The target was a secreted bacterial protein, or possibly one domain of it.

Target sequence: MKKIVTTLFLIMLTGNVLATAQYPDILVYQGKNQPIFTNPLESYFDKQHPRPKNVFKFSCTANWRGYVATWKIEENDLYLVKLVEGSCGEDAPEIPITTIFPEQQAPIKANWFSGTLRIPLGKRLQYVHMGYGSIYEKELFLTIENGKIVNEELVDNSTKELPTRHERTLEELRKLKEWEDTTVSPKQ

Its site combined a helical face with neighbouring loops, and the binder was a 63-residue minibinder.

Starting binder sequence: QEPKSFSEVKKDLIKELKETEIEETYEIYKKYVNKNFTSEEYQKLRSAFIKLMLKKFEQEEKQ

Modelled complex:
């Protein structure tokens, strides 16, 4: 607990929260707490599962989704463990899981999610002030199909020519625009 | 002085973003966020910011 608080405190001090770089969700995987640059709960929301009203908190510009979720992987399955109000590293009130998943208890198996979990590892090679655009020395990608890991790939960025900050910012803006379009106009 | 309406805040954000150099744009959004905005107003302000930033970065890429 003290190590987690210290790490978050240092991030807040060194990273002077600038506008629109986004605070990550947390993944417990192989005995480690890891930040993830993927938000699996976002793909749960649609016409049948609307985003809750007046539950998510928008007090931090680096948390546009309004929450921080904690996930875990057990036996290759992805689970939602905990949900807290949106913040940028300070302690925040827990959002009861039943607010999203009525009559259920955590952990919730993430059967709705198919996509890639992006886990940054090592040193930050390039800081980008938009979304999840920062590039790290190594990145672990877990491919998830209906809540189950089906592939794992480690990418070493330290030997690659990196895109410019402009290119990364533009890529992240396009992702954010698409995300917002689906949030305002959910899938039919 | 009277508090700005959401409509005025959104207008002022758009104006300042258009006048700001690309390297400085990421600080601007924070100035206009108001703790008293509803979730809907907050989301509309964010939408305006993302849209204009995307346009700005795409325009600079073509040059």
């Amino acid at each position: 607990m003290k190590k987690i608080v210290t790490t978050l405190f240092l991030i807040m001090l060194t990273g002077n929260v600038l506008a629109t770089a986004q605070y990550p969700d947390i993944l417990v995987y192989q005995g480690k707490n890891q930040p993830i640059f993927t938000n699996p709960l976002e793909s749960y929301f649609d016409k049948q599962h609307p985003r809750p009203k007046n539950v998510f908190k928008f007090s931090c510009t680096a948390n546009w989704r309004g929450y921080v979720a904690t996930w875990k992987i057990e036996e290759n399955d992805l689970y939602l463990v905990k949900l807290v109000e949106g913040s940028c590293g300070e302690d925040a009130p827990e959002i009861p899981i039943t607010t999203i998943f009525p009559e259920q208890q955590a952990p919730i198996k993430a059967n709705w999610f198919s996509g890639t979990l992006r886990i940054p590892l090592g040193k930050r090679l390039q800081y980008v002030h938009m979304g999840y655009g920062s590039i790290y020395e190594k990145e672990l990608f877990l491919t998830i199909e209906n809540g189950k890991i089906v592939n794992e790939e480690l990418v070493d960025n330290s030997t690659k020519e990196l895109p410019t900050r402009h290119e990364r910012t533009l890529e992240e803006l396009r992702k954010l625009k698409e995300w917002e379009d689906t949030t305002v106009s959910p899938k039919q | 002085q009277e508090p700005k309406s959401f409509s005025e805040v959104k207008k002022d954000l758009i104006k300042e973003l258009k006048e700001t150099e690309i390297e400085e744009t990421y600080e601007i959004y924070k100035k206009y966020v108001n703790k008293n905005f509803t979730s809907e107003e907050y989301q509309k302000l964010r939408s305006a910011f993302i849209k204009l930033m995307l346009k700005k970065f795409e325009q600079e890429e073509k040059q």

The binder's third helix lay along the target's helical stretch from H166 to E180, while its second and third helices met target loops carrying F58, T61, W64 and H129. All structures and binding effects here were predicted by computation, not measured. Each variant was built on and compared with the best design so far, called the reference.

## Variant 1: Y29F+F57Y

Y29F+F57Y came out level with the starting design in the prediction. Binder position 29, in the second helix, still touched target T61 and W64, and position 57, in the third, kept its contacts with the target helix. Both rings survived, with only a hydroxyl removed or added.

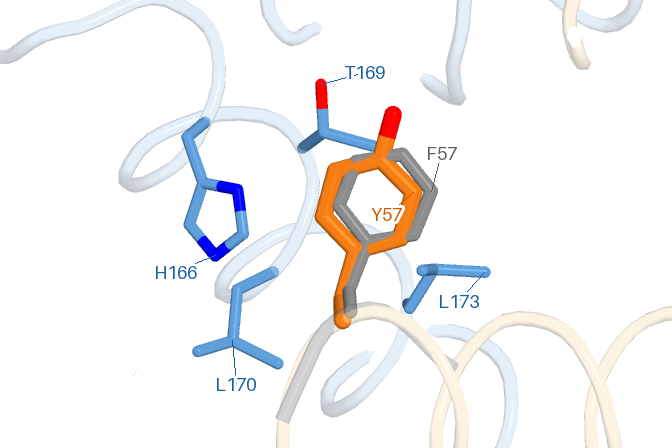
F57Y beside target H166, T169, L170 and L173, with the old side chain gray, the new one orange and target residues blue. Only one of the repeated predictions is pictured each time, with dashes for its possible hydrogen bonds; the discussion ignores those that don't recur across predictions.

## Variant 2: Y26L+S39F

Y26L+S39F fell behind in the prediction. In the second helix, binder position 26 left target H129 for T7 and L8. In the third, the bulky F39 extended its contact from target F58 to F56, K57 and G66. The binder shifted, and neither replacement could be blamed alone.

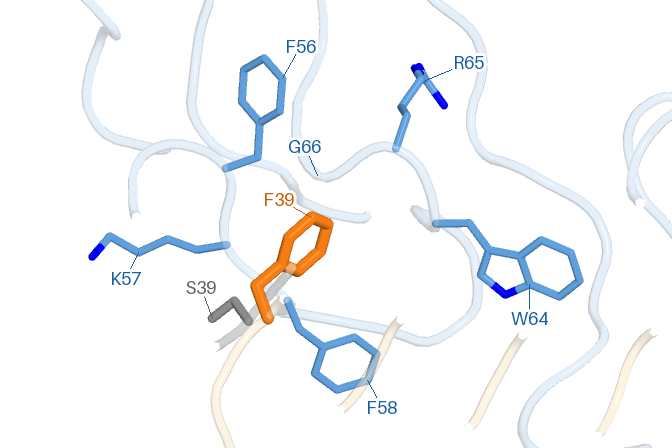
S39F near target F56, K57, F58 and G66, with the old binder overlaid on the new pose.

## Variant 3: Y29F+S47A

Y29F+S47A came out ahead in the prediction and became the reference. Binder F29 kept target W64 but lost T61. Binder A47 rested against target E180, giving up serine's hydrogen bonds, while binder Q43 gained one to that glutamate. This exchange may have helped, although neither replacement was tested alone.

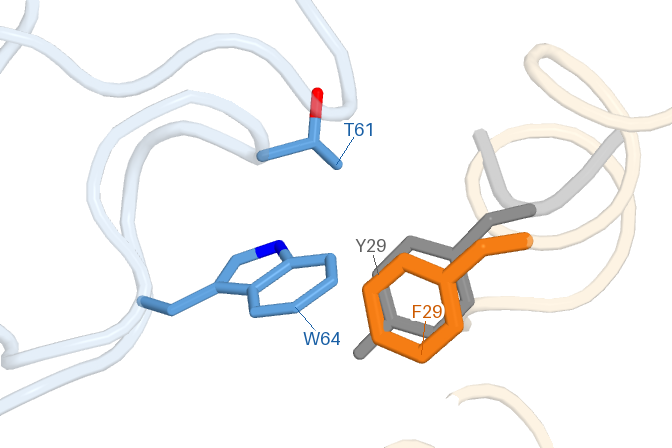
Y29F beside target T61 and W64.

## Variant 4: R46K

R46K landed far behind in the prediction. In the binder's third helix, lysine retained the salt bridge to target E180 and the contacts with W64 and W179, but lost the hydrogen bond to the W64 backbone. Binder Q43 also let go of target E180. Arginine's broad guanidinium group probably served several partners in a way lysine's single amine could not.

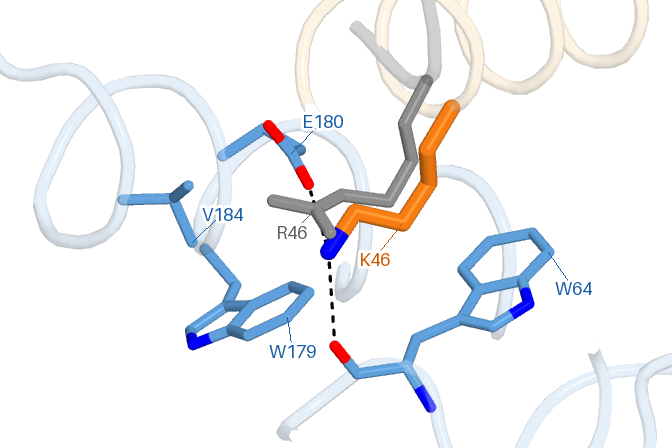
R46K among target W64, W179, E180 and V184.

## Variant 5: Y26R

With Y26R, the design came out behind in the prediction. The reference's tyrosine lay against target H129, M130 and T169 and hydrogen-bonded to T169. Arginine reached only H129, and a new hydrogen bond there apparently did not make up for the ring's wider fit.

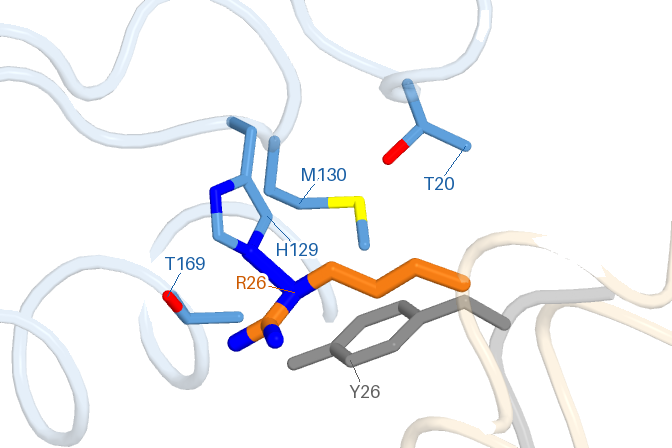
Y26R near target H129, M130 and T169.

## Variant 6: K30D

K30D moved ahead in the prediction. In the binder's second helix, lysine had simply leaned on target T61. Aspartate kept that contact, added a hydrogen bond to T61 and touched target A19, suggesting that a short acceptor suited these loops. The new reference carried Y29F+K30D+S47A.

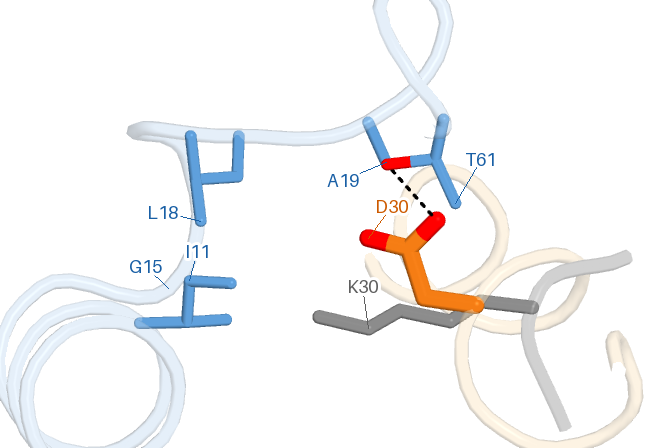
K30D near target L18, A19 and T61.

## Variant 7: Y26E+Y42G

The prediction put Y26E+Y42G far behind. Binder E26 held target H129 but lost T169, while G42, in the third helix, scarcely reached target F58. Losing two aromatic contacts probably outweighed the new ones that other binder residues made nearby.

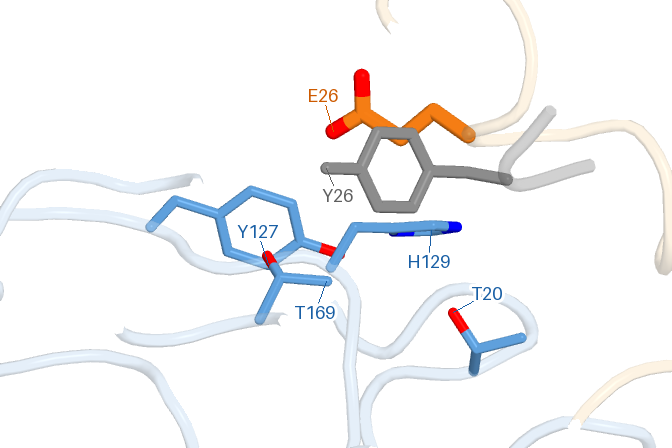
Y26E near target T20, Y127, H129 and T169.

## Variant 8: Y26E+M53F

Y26E+M53F also finished far behind in the prediction. Binder E26 again lost target T169, though its backbone bonded to T20. In the third helix, F53 added target M130 and T169 to methionine's contact with L173. Further along, the binder lost a hydrogen bond to target H166 and a salt bridge to R174, perhaps because the larger ring disturbed the helix's seating.

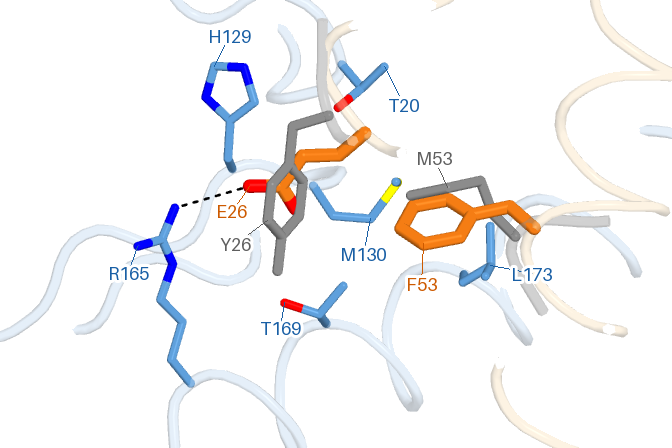
Y26E+M53F near target T20, H129, M130, T169 and L173.

## Variant 9: E58K

E58K came out behind in the prediction. The glutamate, late in the binder's third helix, had formed a salt bridge with target R174, whereas lysine found no lasting partner. Reversing the charge beside an arginine was the likely cost.

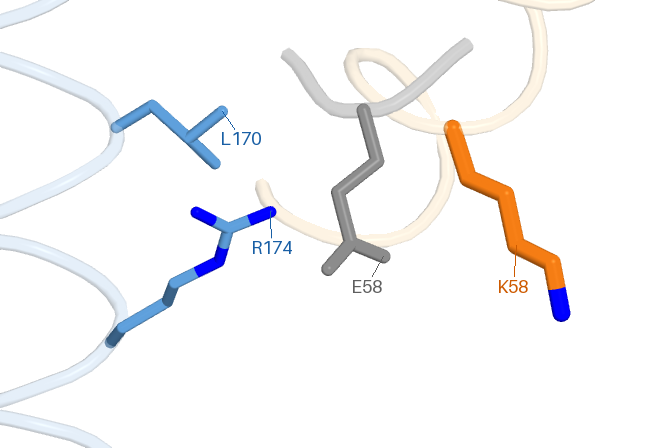
E58K beside target L170 and R174.

## Variant 10: F57D

F57D dropped far behind in the prediction. Phenylalanine had covered target H166, T169 and L173, with a backbone hydrogen bond to H166. Aspartate touched only target L170, and binder Y26 lost its usual contacts with target H129 and its bond to T169. A small charged group seemed poorly suited to this largely nonpolar patch.

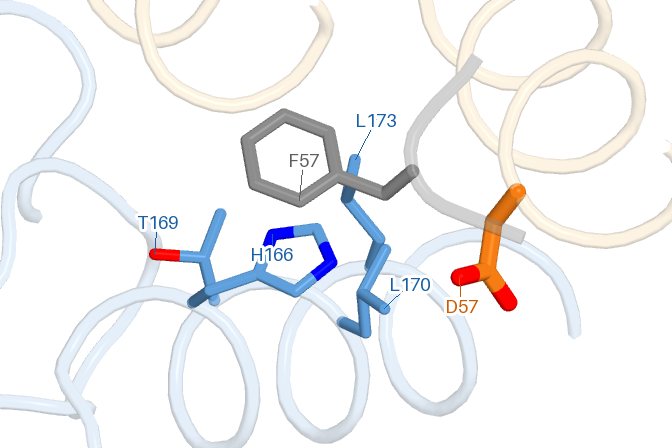
F57D beside target H166, T169, L170 and L173.

## Variant 11: Y42G

Y42G alone ended behind in the prediction. Removing the ring nearly abolished this position's contact with target F58, and binder Q43 lost target E180 and V184. Glycine may also have loosened the helix. The setback was smaller than with Y26E+Y42G, implying that Y26E had added its own cost.

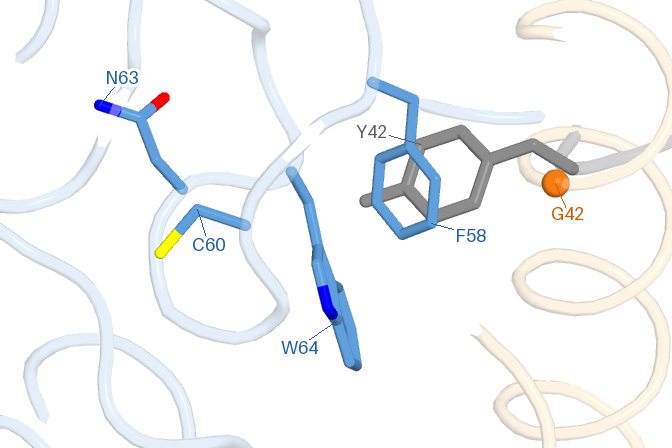
Y42G near target F58, C60, N63 and W64.

## Variant 12: M53F+F57Y

M53F+F57Y came out far behind in the prediction. Binder F53 gained target M130, and Y57 gained target L170 but lacked the backbone hydrogen bond to H166. Both variants containing M53F lost that bond, which hinted at crowding, but M53F was never isolated.

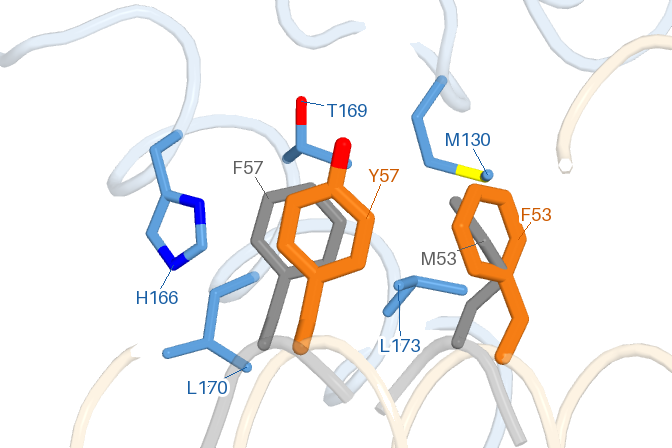
M53F+F57Y near target M130, H166, T169, L170 and L173.

## Variant 13: Y26K

Y26K left the design far behind in the prediction. Lysine abandoned target H129 and T169 and only grazed C60, T61 and C88. The binder shifted, and its F29 came off target W64, suggesting that the tyrosine had helped hold the second helix in place.

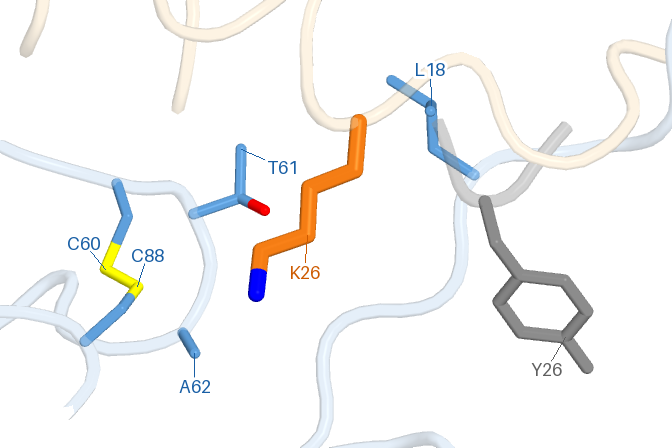
Y26K near target C60, T61 and C88, with the old binder overlaid on the new pose.

## Variant 14: S39G+F49L

S39G+F49L trailed far behind in the prediction. Binder G39 made a backbone hydrogen bond to target N54, which serine had only brushed. In mid-helix, binder L49 kept target W64 but lost T20, and Y26 lost target H129 and T169. Either a more flexible helix or the missing ring could have been responsible.

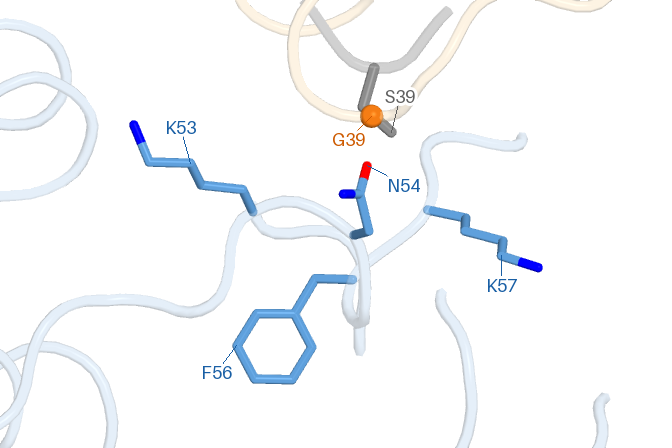
S39G beside target K53, N54, F56 and K57.

## Variant 15: Q43Y+E58V

The prediction placed Q43Y+E58V far behind. Binder Y43 traded glutamine's hydrogen bond to target E180 for one to R51 and added contact with F58. Binder V58 could not form the salt bridge to target R174. The new contacts apparently did not repay the two lost polar links.

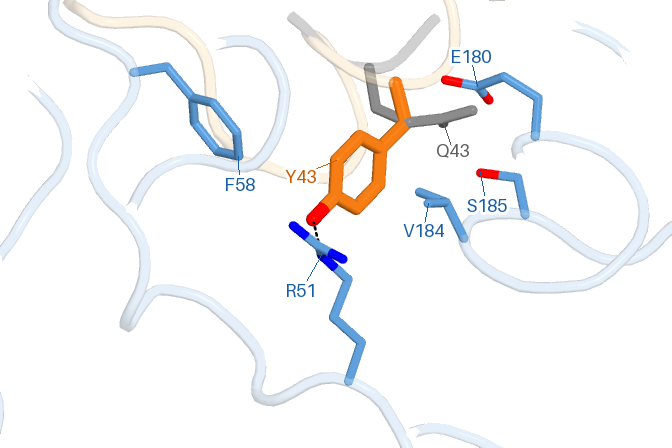
Q43Y near target R51, F58, E180 and V184.

## Variant 16: F57Y

F57Y alone finished level with the reference in the prediction and was not kept. Tyrosine preserved phenylalanine's contacts and added target L170, while binder Y26 lost target T169. This tolerance pointed to M53F, alone or in combination, as the problem in variant 12.

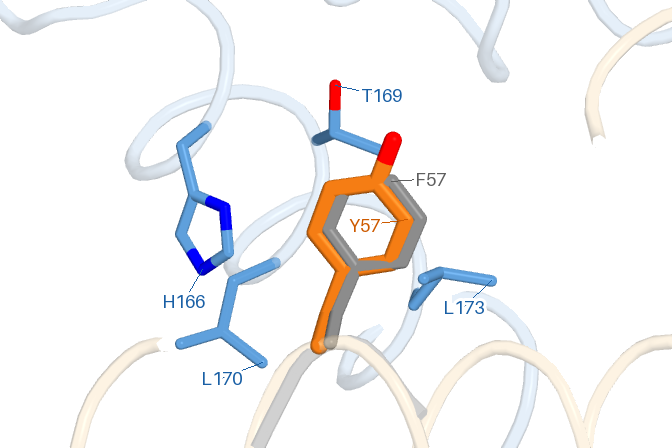
F57Y beside target H166, T169, L170 and L173.

## Variant 17: K10L

K10L came out about even in the prediction, leaving the reference unchanged. The position lay in the binder's first helix, where neither lysine nor leucine made lasting contact with the target.

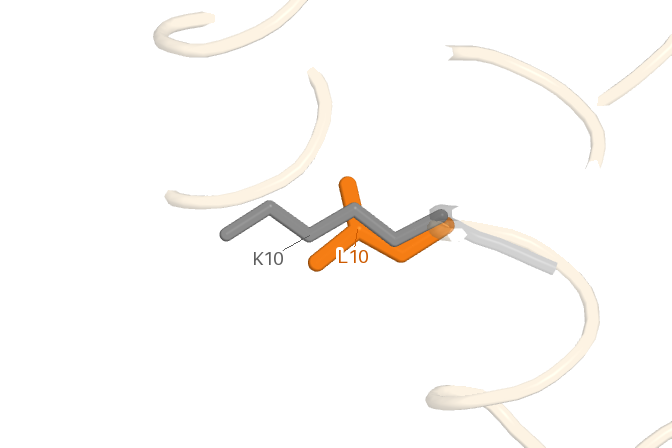
K10L, with no target residue close enough to be drawn.

## Variant 18: Y42G+A47N

Y42G+A47N fell far behind in the prediction. Binder G42 again had little hold on target F58, and N47 touched target E180 as alanine had. Binder Q43 lost its hydrogen bond to E180, and D30 its packing against target T61. The deficit exceeded that of Y42G alone, suggesting a cost from asparagine that its own contacts did not explain.

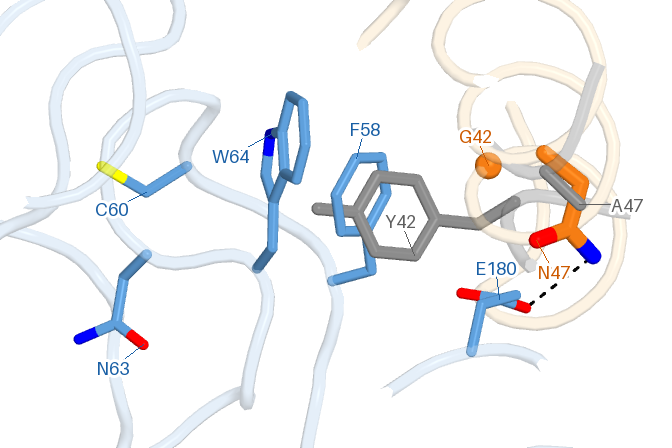
Y42G+A47N near target F58, W64 and E180.

## The final design

The best design was variant 6, carrying Y29F+K30D+S47A. It came out far ahead of the start in the prediction, with a confidently modelled interface.

Final binder sequence: QEPKSFSEVKKDLIKELKETEIEETYEIFDKYVNKNFTSEEYQKLRAAFIKLMLKKFEQEEKQ

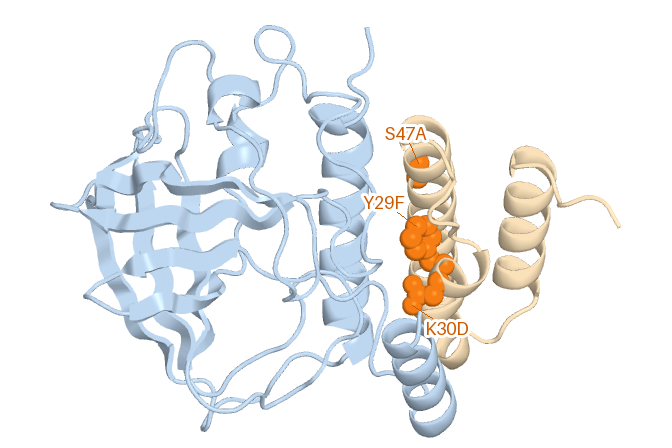
The final complex, with the target pale blue, the binder pale orange and side chains that differ from the start as orange spheres.

## What the target wanted

The predictions favored aromatic binder residues at several points: Y26 against target H129 and T169, Y42 against target F58, and phenylalanine or tyrosine at 57 against target H166, T169 and L173. Binder F29, F49 and I50 gathered around target W64, while binder M53 and L54 covered target L173.

The favored polar links were binder R46 to target E180 and the W64 backbone, binder Q43 to target E180, binder D30 to target T61, and binder E58 to target R174. A small alanine at binder position 47 accompanied this arrangement.

On the binder, the predictions disfavored charged residues at 26, aspartate at 57, lysine at 46 or 58, and glycine at 42. Phenylalanine at 53 and asparagine at 47 also looked best avoided, though that evidence came only from paired replacements.